Reshaping a nanobody against an OmpR/PhoB-type domain protein

The surface this nanobody covers is a loop between two helices, together with a stretch near the end of the target's chain. It mixes aromatic and charged side chains with exposed backbone. The target is an OmpR/PhoB-type domain-containing protein from Micromonosporaceae, possibly one domain of it. All structures and binding effects here come from computation, not experiment.

Target sequence: MPTVTLTVTLSGPDAQVSADRLVQAISEVEHGSAHGTPVTTPVVIDTASRRVLLGGRPVRFTRREYDLLLFLTSHPGAAFTRLQLLREVWGHEFSGERTVDVHVRRVRVKLGVHGDAISTVHGFGYRLEPSNSLSLLRHLPN

Starting nanobody: EVQLVESGGGVVQPGGSLRLSCVASRITLSSPGMAWYRQTPGNQRDWLATIMKSGSLYYADSVKGRFTVSRDNAKNTVYLQMNSLRPEDTALYYCRDLGYSYWGQGTLVTVSS

Folding the sequences together gives this model.
């Protein structure tokens, strides 16, 4: 069985972020992309810096917009009621449910063509559709 | 890297029970939680249940009252207790660390008479 060894040297202030992206890409070639689905990650959520990147460019998200996006992308395909989203994203339930609707709309707008990945589940709440359009970049704890 | 290993699948009759396990190779204190999914051929993975770092529990309507998710942090293990199994529960079952965009290998559950 032939073996291939790759050595990659990454430097600079974002070296760990770049390393995590490389590891994720390799994993997707071996596991995710092996399901016959092309992997395209035009939206990246970088939890170390709390940034959302569209095509490599940062897009400004407020705290709640970021937290909402992060929660939904952590649960692809899972539907949550507005009340559940208030509890998990806002940490309380005293804001009105319309607050969730307003933030979903703002997030959809900021995601542009990728905003349709957040779908409305009629009579229930919201879901992130399982897709290749969004990825979560997470740094390991130090 | 984090690796997830599901186990506990098998063949069971309708009405039966199974307990699935998901062992993570590394616990991270920053992990927001773990979830269970299942998949039948030709379909997307369906979300079933989530246990948040906080301990909050969420279930899909199709499994509420029949499935229970739990966690043993000392063993780096999350469980899915499945009761009152039905033929439509036949699927490949996956666990997922909510902090990462990758899947475990899956464990097959077959419910047939």

Numbering runs sequentially along each chain, not by an antibody scheme. The nanobody's framework residues Tyr37, Gln44 and Trp47 meet target Pro76, Pro130 and Ala78. Of its binding loops, CDR2 reaches toward target Phe80 and Glu88, while CDR3 lies along target Ser74, His75 and the end of the chain. Each round alters the incumbent, the best design so far, and substitutions carry forward only when a variant replaces it.

Round 1 tries Tyr58Asp, Tyr100Ile and Ser101Asn. Tyr58 rests against target Phe80, Gln84 and Glu88, hydrogen bonding to the last. Tyr100 touches target Leu140, and Ser101 bonds to the backbone of target Leu136. With these substitutions, the nanobody is predicted to bind far more loosely. No reliable pose emerges, but aspartate plausibly sacrifices ring packing and repels target Glu88.

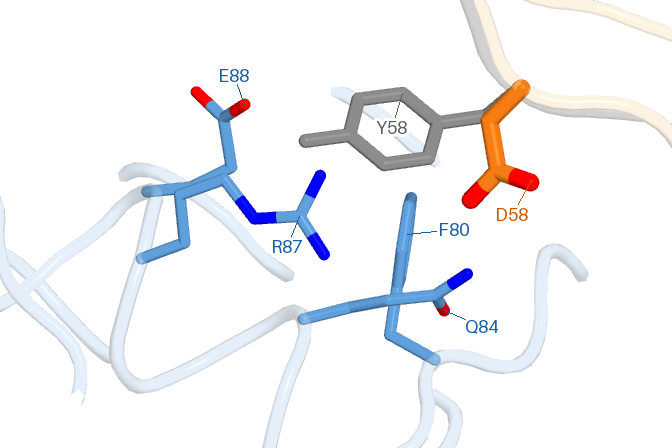
Tyr58Asp laid onto the earlier pose near target Phe80, Gln84 and Glu88, with the old side chain gray, the new one orange and target residues blue. Dashes in these pictures mark polar contacts in a single prediction; some don't hold up in repeat predictions, and the text doesn't count them.

Round 2 pairs Thr28Glu, at a CDR1 position without steady contact, with Tyr58Asn, replacing the ring beside target Phe80. The expectation is that this greatly weakens binding. The variant cannot be placed with confidence. Asparagine is neutral, which suggests that losing tyrosine matters even without a negative charge there.

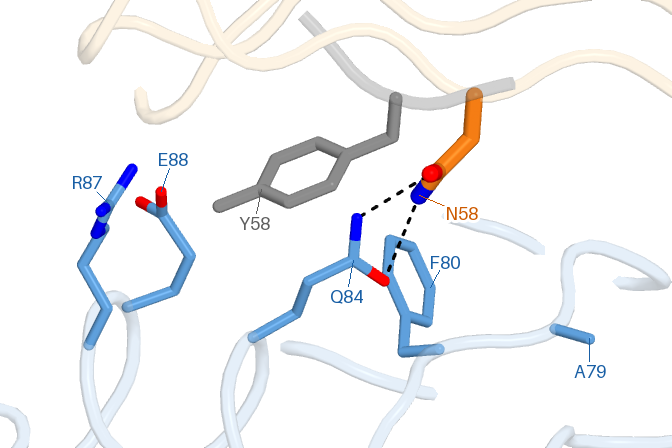
Tyr58Asn near target Phe80, Gln84 and Glu88.

Round 3 combines Thr50Ala, Met52Glu and Tyr100Gln. Thr50 touches target His75, Met52 meets target Phe71 and Glu88, and Tyr100 lies on target Leu140. In this mutant, predicted binding is sharply diminished. Its pose is uncertain, though glutamate seems poorly suited to a site between an aromatic ring and another carboxylate.

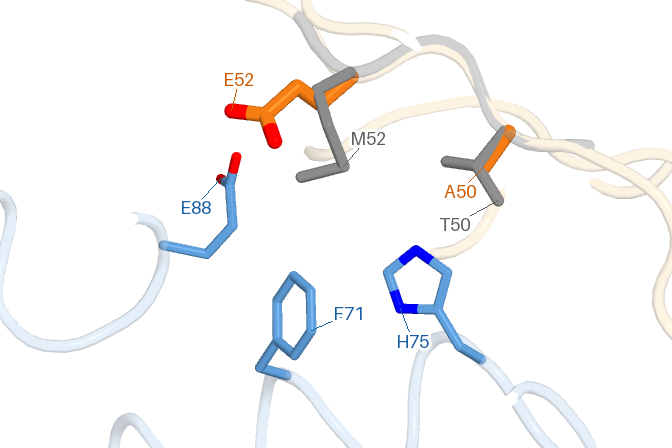
Met52Glu and Thr50Ala laid onto the earlier pose near target Phe71, His75 and Glu88.

Round 4 makes Leu98Glu and Ser101Thr. Leu98 leans on target His75 and bonds through its backbone to target Ser74, while Ser101 bonds to target Leu136. The modelled variant binds much worse. No dependable pose results. Partly burying a new charge may cost more than the conservative change to threonine.

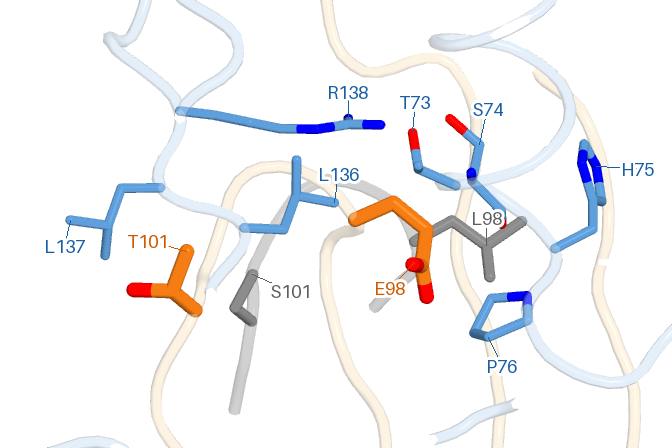
Leu98Glu and Ser101Thr near target Ser74, His75 and Leu136.

Round 5 tries Gly99Gln, Tyr100Leu and Ser101His. The old residues respectively graze target Arg138, lie on Leu140 and bond to Leu136. Once they are replaced, the nanobody is predicted to bind about as before, and the incumbent stays. Gln99 still grazes target Arg138, Leu100 only brushes target Leu140, and His101 trades the hydrogen bond for packing. This stretch appears tolerant of change.

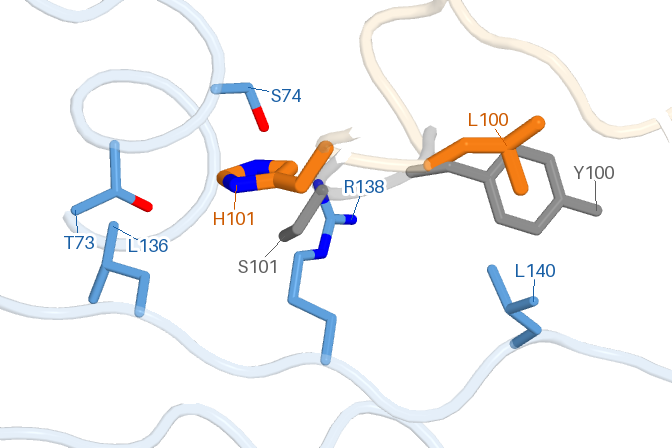
Ser101His and Tyr100Leu near target Leu136, Arg138 and Leu140, with the old binder laid onto the new pose.

Round 6 makes Ser30Gly and Pro32Asn, at positions without steady contact, and Ser101Gly, at the bond to target Leu136. These are expected to weaken binding. The pose is unresolved, so contacts offer no explanation, although two added glycines and a lost proline could loosen the loops.

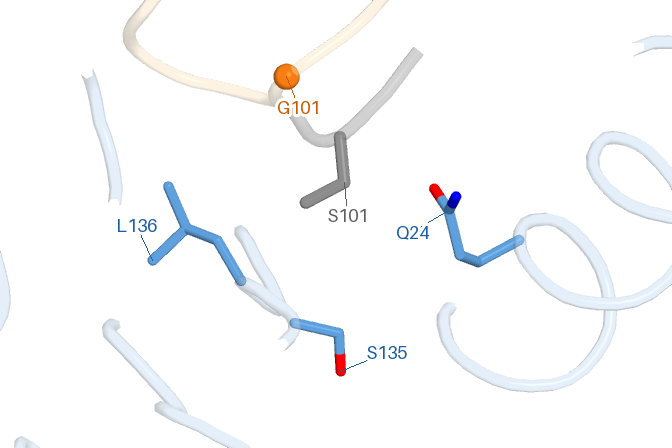
Ser101Gly laid onto the earlier pose near target Ser135 and Leu136.

Round 7 joins Arg26Leu and Ser31Pro, both outside the steady interface, to Tyr58Phe, which removes the hydroxyl that bonds to target Glu88. The mutant's computed binding is greatly diminished. No convincing pose appears. The hydroxyl may be important, but the CDR1 substitutions could also be responsible.

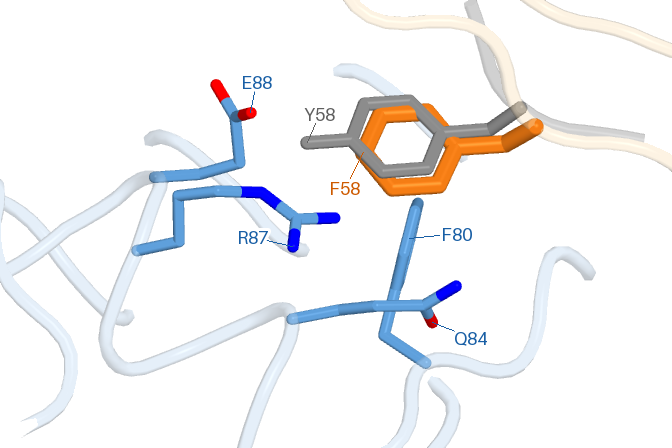
Tyr58Phe near target Phe80, Gln84 and Glu88.

Round 8 tries Thr50His, Leu98His and Tyr100Glu. Thr50 and Leu98 both touch target His75, and Tyr100 touches target Leu140. The prediction for this variant is much worse binding. Its placement is unclear, but two new rings might crowd target His75.

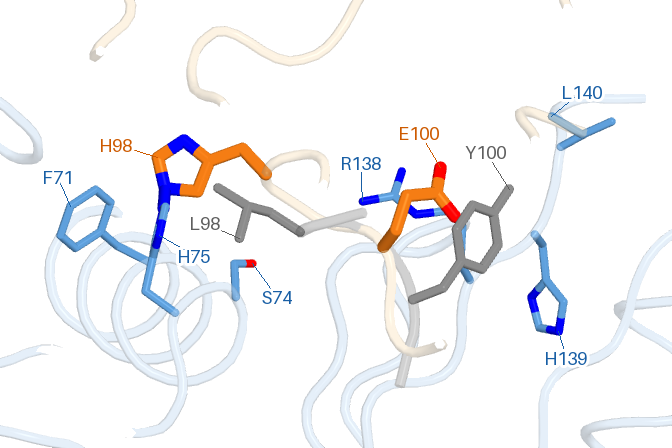
Leu98His and Tyr100Glu near target Ser74, His75 and Leu140.

Round 9 pairs Ser56Arg with Ser101Gly. Ser56 scarcely reaches target Glu88, and Ser101 bonds to target Leu136. With both substitutions, the nanobody is predicted to bind far more tightly and becomes the incumbent. Arg56 forms a salt bridge with target Glu88 and lies against target Arg87 despite their like charges, while Gly101 merely brushes target Arg138. The salt bridge is the likeliest source of the gain, though the substitution is not tested alone.

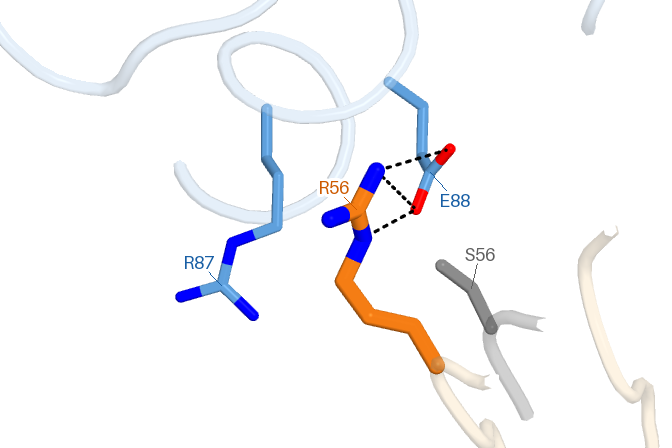
Ser56Arg near target Arg87 and Glu88.

Round 10 makes Arg96Trp and Gly99Ala. Arg96 bonds to the backbone of target Ser74, touches target Pro76 and sits near the like charge of target Arg138, which Gly99 grazes. The expectation is that the pair weakens binding. Trp96 keeps the bond and packing, and the Ala99 backbone gains a bond to target Arg138, so the contacts do not explain the loss.

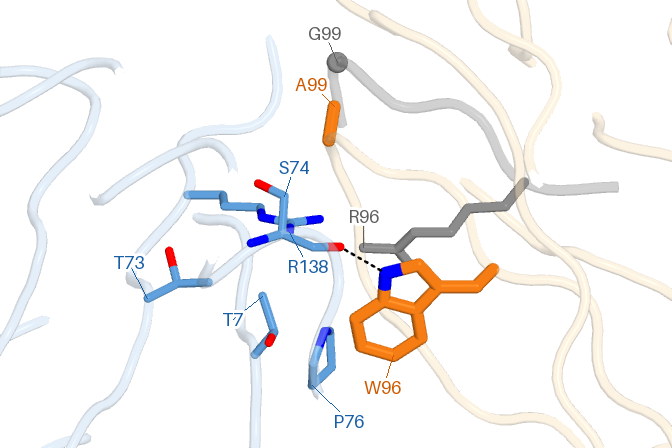
Arg96Trp and Gly99Ala near target Ser74, Pro76 and Arg138.

Round 11 combines Tyr58Phe, Leu98Val and Tyr100Arg. Tyr58 bonds to target Glu88 and Leu98 touches target His75. Tyr100 now lies on target Leu140 and Pro141, its backbone bonding to target Arg138. In this mutant, modelled binding falls steeply, and no trustworthy pose remains. The missing hydroxyl at position 58 is again a suspect, as is a new positive charge near target Arg138.

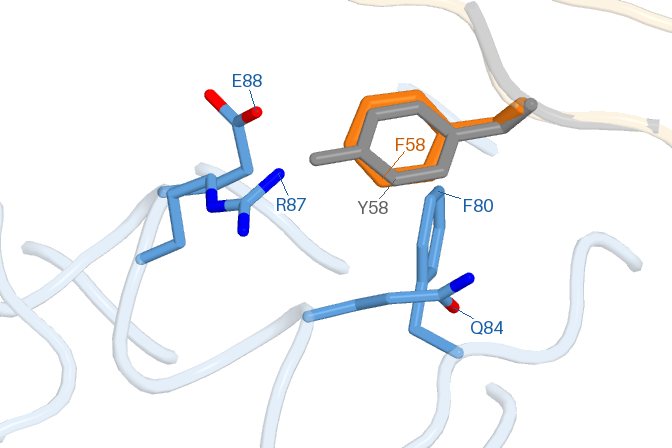
Tyr58Phe laid onto the earlier pose near target Phe80, Gln84 and Glu88.

Round 12 tries Ser31Thr, Gly99Gln and Tyr100Pro. Ser31 has no steady partner, Gly99 grazes target Arg138, and Tyr100 meets target Arg138, Leu140 and Pro141. The modelled variant binds better and takes over as incumbent. Thr31 stays free, Gln99 touches target Leu70 and bonds to target Ser74, and Pro100 rests on target Arg138. The same glutamine gained no contacts in round 5, so proline may help position it, though the designs also differ elsewhere.

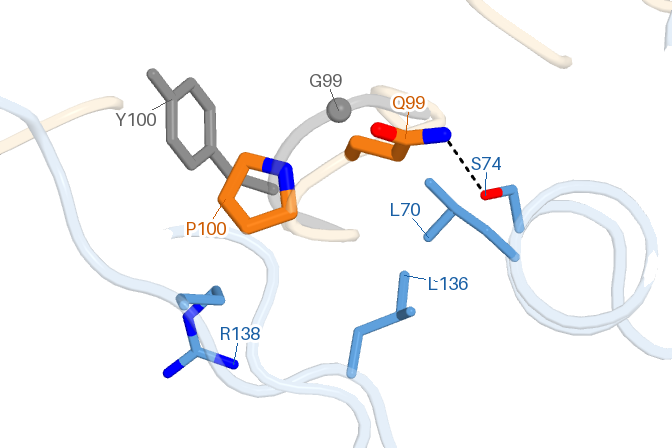
Tyr100Pro and Gly99Gln near target Leu70, Ser74 and Arg138, with the old binder laid onto the new pose.

Round 13 makes Thr28Ser, Pro32Asn and Leu98Thr. Only Leu98 has steady contacts, touching target Ser74 and His75 and bonding to the former through its backbone. Once these are made, the nanobody is predicted to bind more tightly, and all three carry forward. Thr98 keeps only target His75. Binder Met52 gains packing against target His75 and Phe80, and binder Trp47 against target Gly77, while binder Tyr37, Gln44 and Thr50 lose some. The benefit may come from the interface settling differently.

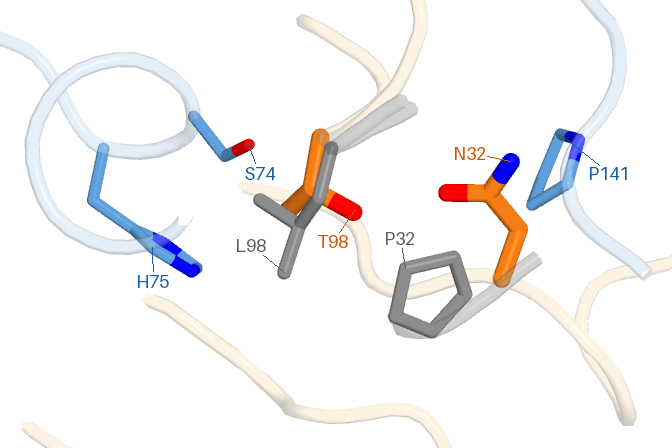
Leu98Thr and Pro32Asn with target Ser74, His75 and Pro141.

Round 14 pairs Tyr58Phe with Tyr102His. The tyrosines touch and hydrogen bond to target Glu88 and Arg138, respectively. The substitutions are expected to weaken binding greatly. Phe58 keeps its packing without the bond, and His102 has no steady contact. Binder Met52 also loses target Glu88, and binder Pro100 loses target Arg138. Ring packing alone seems insufficient, though the two effects cannot be separated.

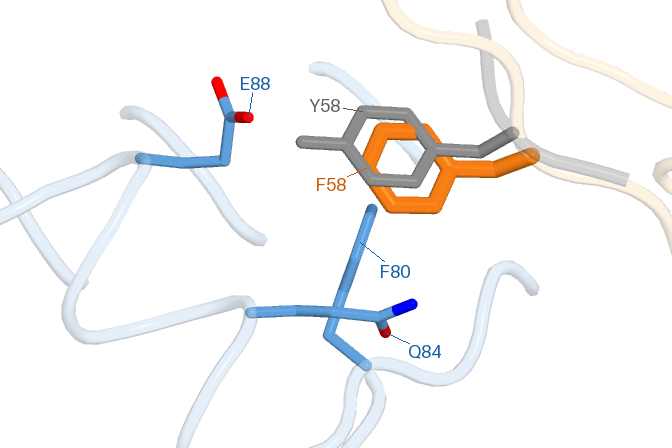
Tyr58Phe beside target Phe80, Gln84 and Glu88.

Round 15 tries Met52Leu and Gln99Lys. Met52 spans target Phe71, His75, Phe80 and Glu88, while Gln99 touches target Leu70 and bonds to target Ser74. The mutant's predicted binding is diminished. The pose shifts, Leu52 retains only target Glu88, and Lys99 packs without the bond, although binder Arg56 adds packing against target Glu88. Branched leucine probably cannot reach among the rings as flexible methionine does.

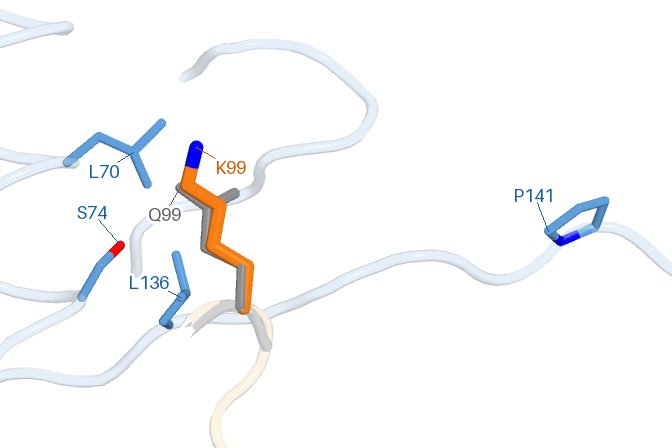
Gln99Lys near target Leu70 and Ser74.

Round 16 makes Met52Tyr, beside the target's aromatic rings, and Arg56Ser, at the salt bridge to target Glu88. By the computation, this variant binds much worse. It has no well-defined pose. Serine cannot form the salt bridge, and tyrosine may be too bulky for methionine's place.

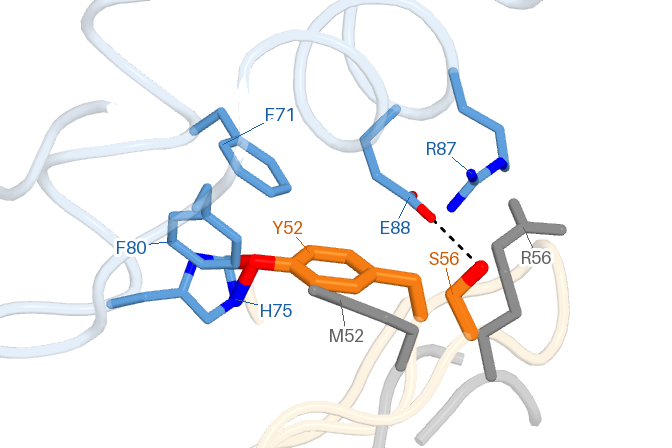
Met52Tyr and Arg56Ser near target Phe71, Phe80, Arg87 and Glu88.

Round 17 combines Asn32Leu, Met52Tyr and Thr98Leu. Asn32 has no steady partner, Met52 sits among the target's rings, and Thr98 touches target His75. With these in place, the nanobody is predicted to bind far more loosely, and its pose is unsettled. Binder Arg56 is retained and earlier incumbents accommodated Leu98, so suspicion falls mainly on Tyr52.

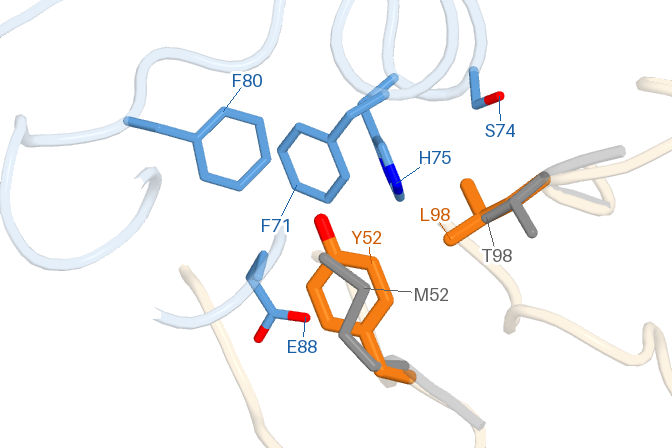
Met52Tyr and Thr98Leu laid onto the earlier pose near target Phe71, His75 and Phe80.

Round 18 tries Arg96Asn and Thr98Ile. Arg96 bonds to the backbone of target Ser74 and touches target Pro76, while Thr98 meets target His75. The expectation is that this greatly weakens binding. In a shifted pose, Asn96 has no steady contact, Ile98 touches target Ser74 and His75, and binder Met52 loses target Phe80. Asparagine is probably too short to replace arginine.

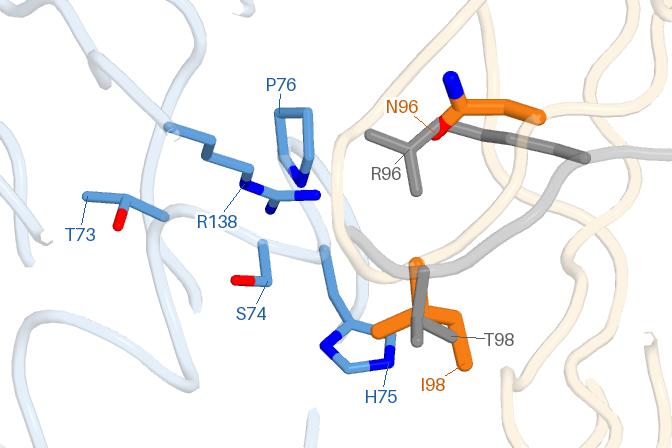
Thr98Ile and Arg96Asn near target Ser74, His75 and Pro76.

The best design is the round 13 incumbent, which has a confidently modelled interface and is predicted to bind far better than the start. It carries Thr28Ser, Ser31Thr, Pro32Asn, Ser56Arg, Leu98Thr, Gly99Gln, Tyr100Pro and Ser101Gly.

Final nanobody: EVQLVESGGGVVQPGGSLRLSCVASRISLSTNGMAWYRQTPGNQRDWLATIMKSGRLYYADSVKGRFTVSRDNAKNTVYLQMNSLRPEDTALYYCRDTQPGYWGQGTLVTVSS

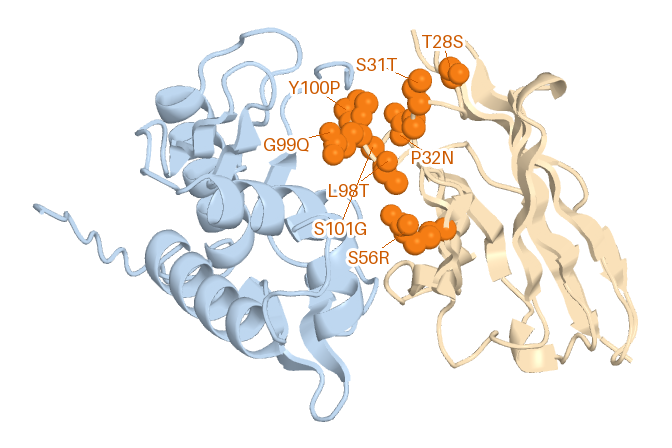
The final complex, with the target pale blue, the binder pale orange and side chains that differ from the start as orange spheres.

Because substitutions always came in groups, the preferences at single positions are inferences. The predictions favor a binder that surrounds target Glu88, with arginine at 56 for a salt bridge, tyrosine at 58 for packing and a hydrogen bond, and flexible methionine at 52 reaching target Phe71, His75 and Phe80. Binder Tyr37 and Trp47 hold the adjoining target loop.

In CDR3, they favor a long Arg96 reaching the backbone of target Ser74, a small neutral Thr98 against target His75, Gln99 bonding to target Ser74, and Pro100 and Tyr102 against target Arg138. Binder positions 100 and 101 accept some variety, and the CDR1 positions tried make no steady contact. The predictions argue against replacing Tyr58, even with phenylalanine, exchanging Met52 for an acidic, branched or aromatic residue, giving up Arg56 or Arg96, and placing glutamate or histidine at binder position 98.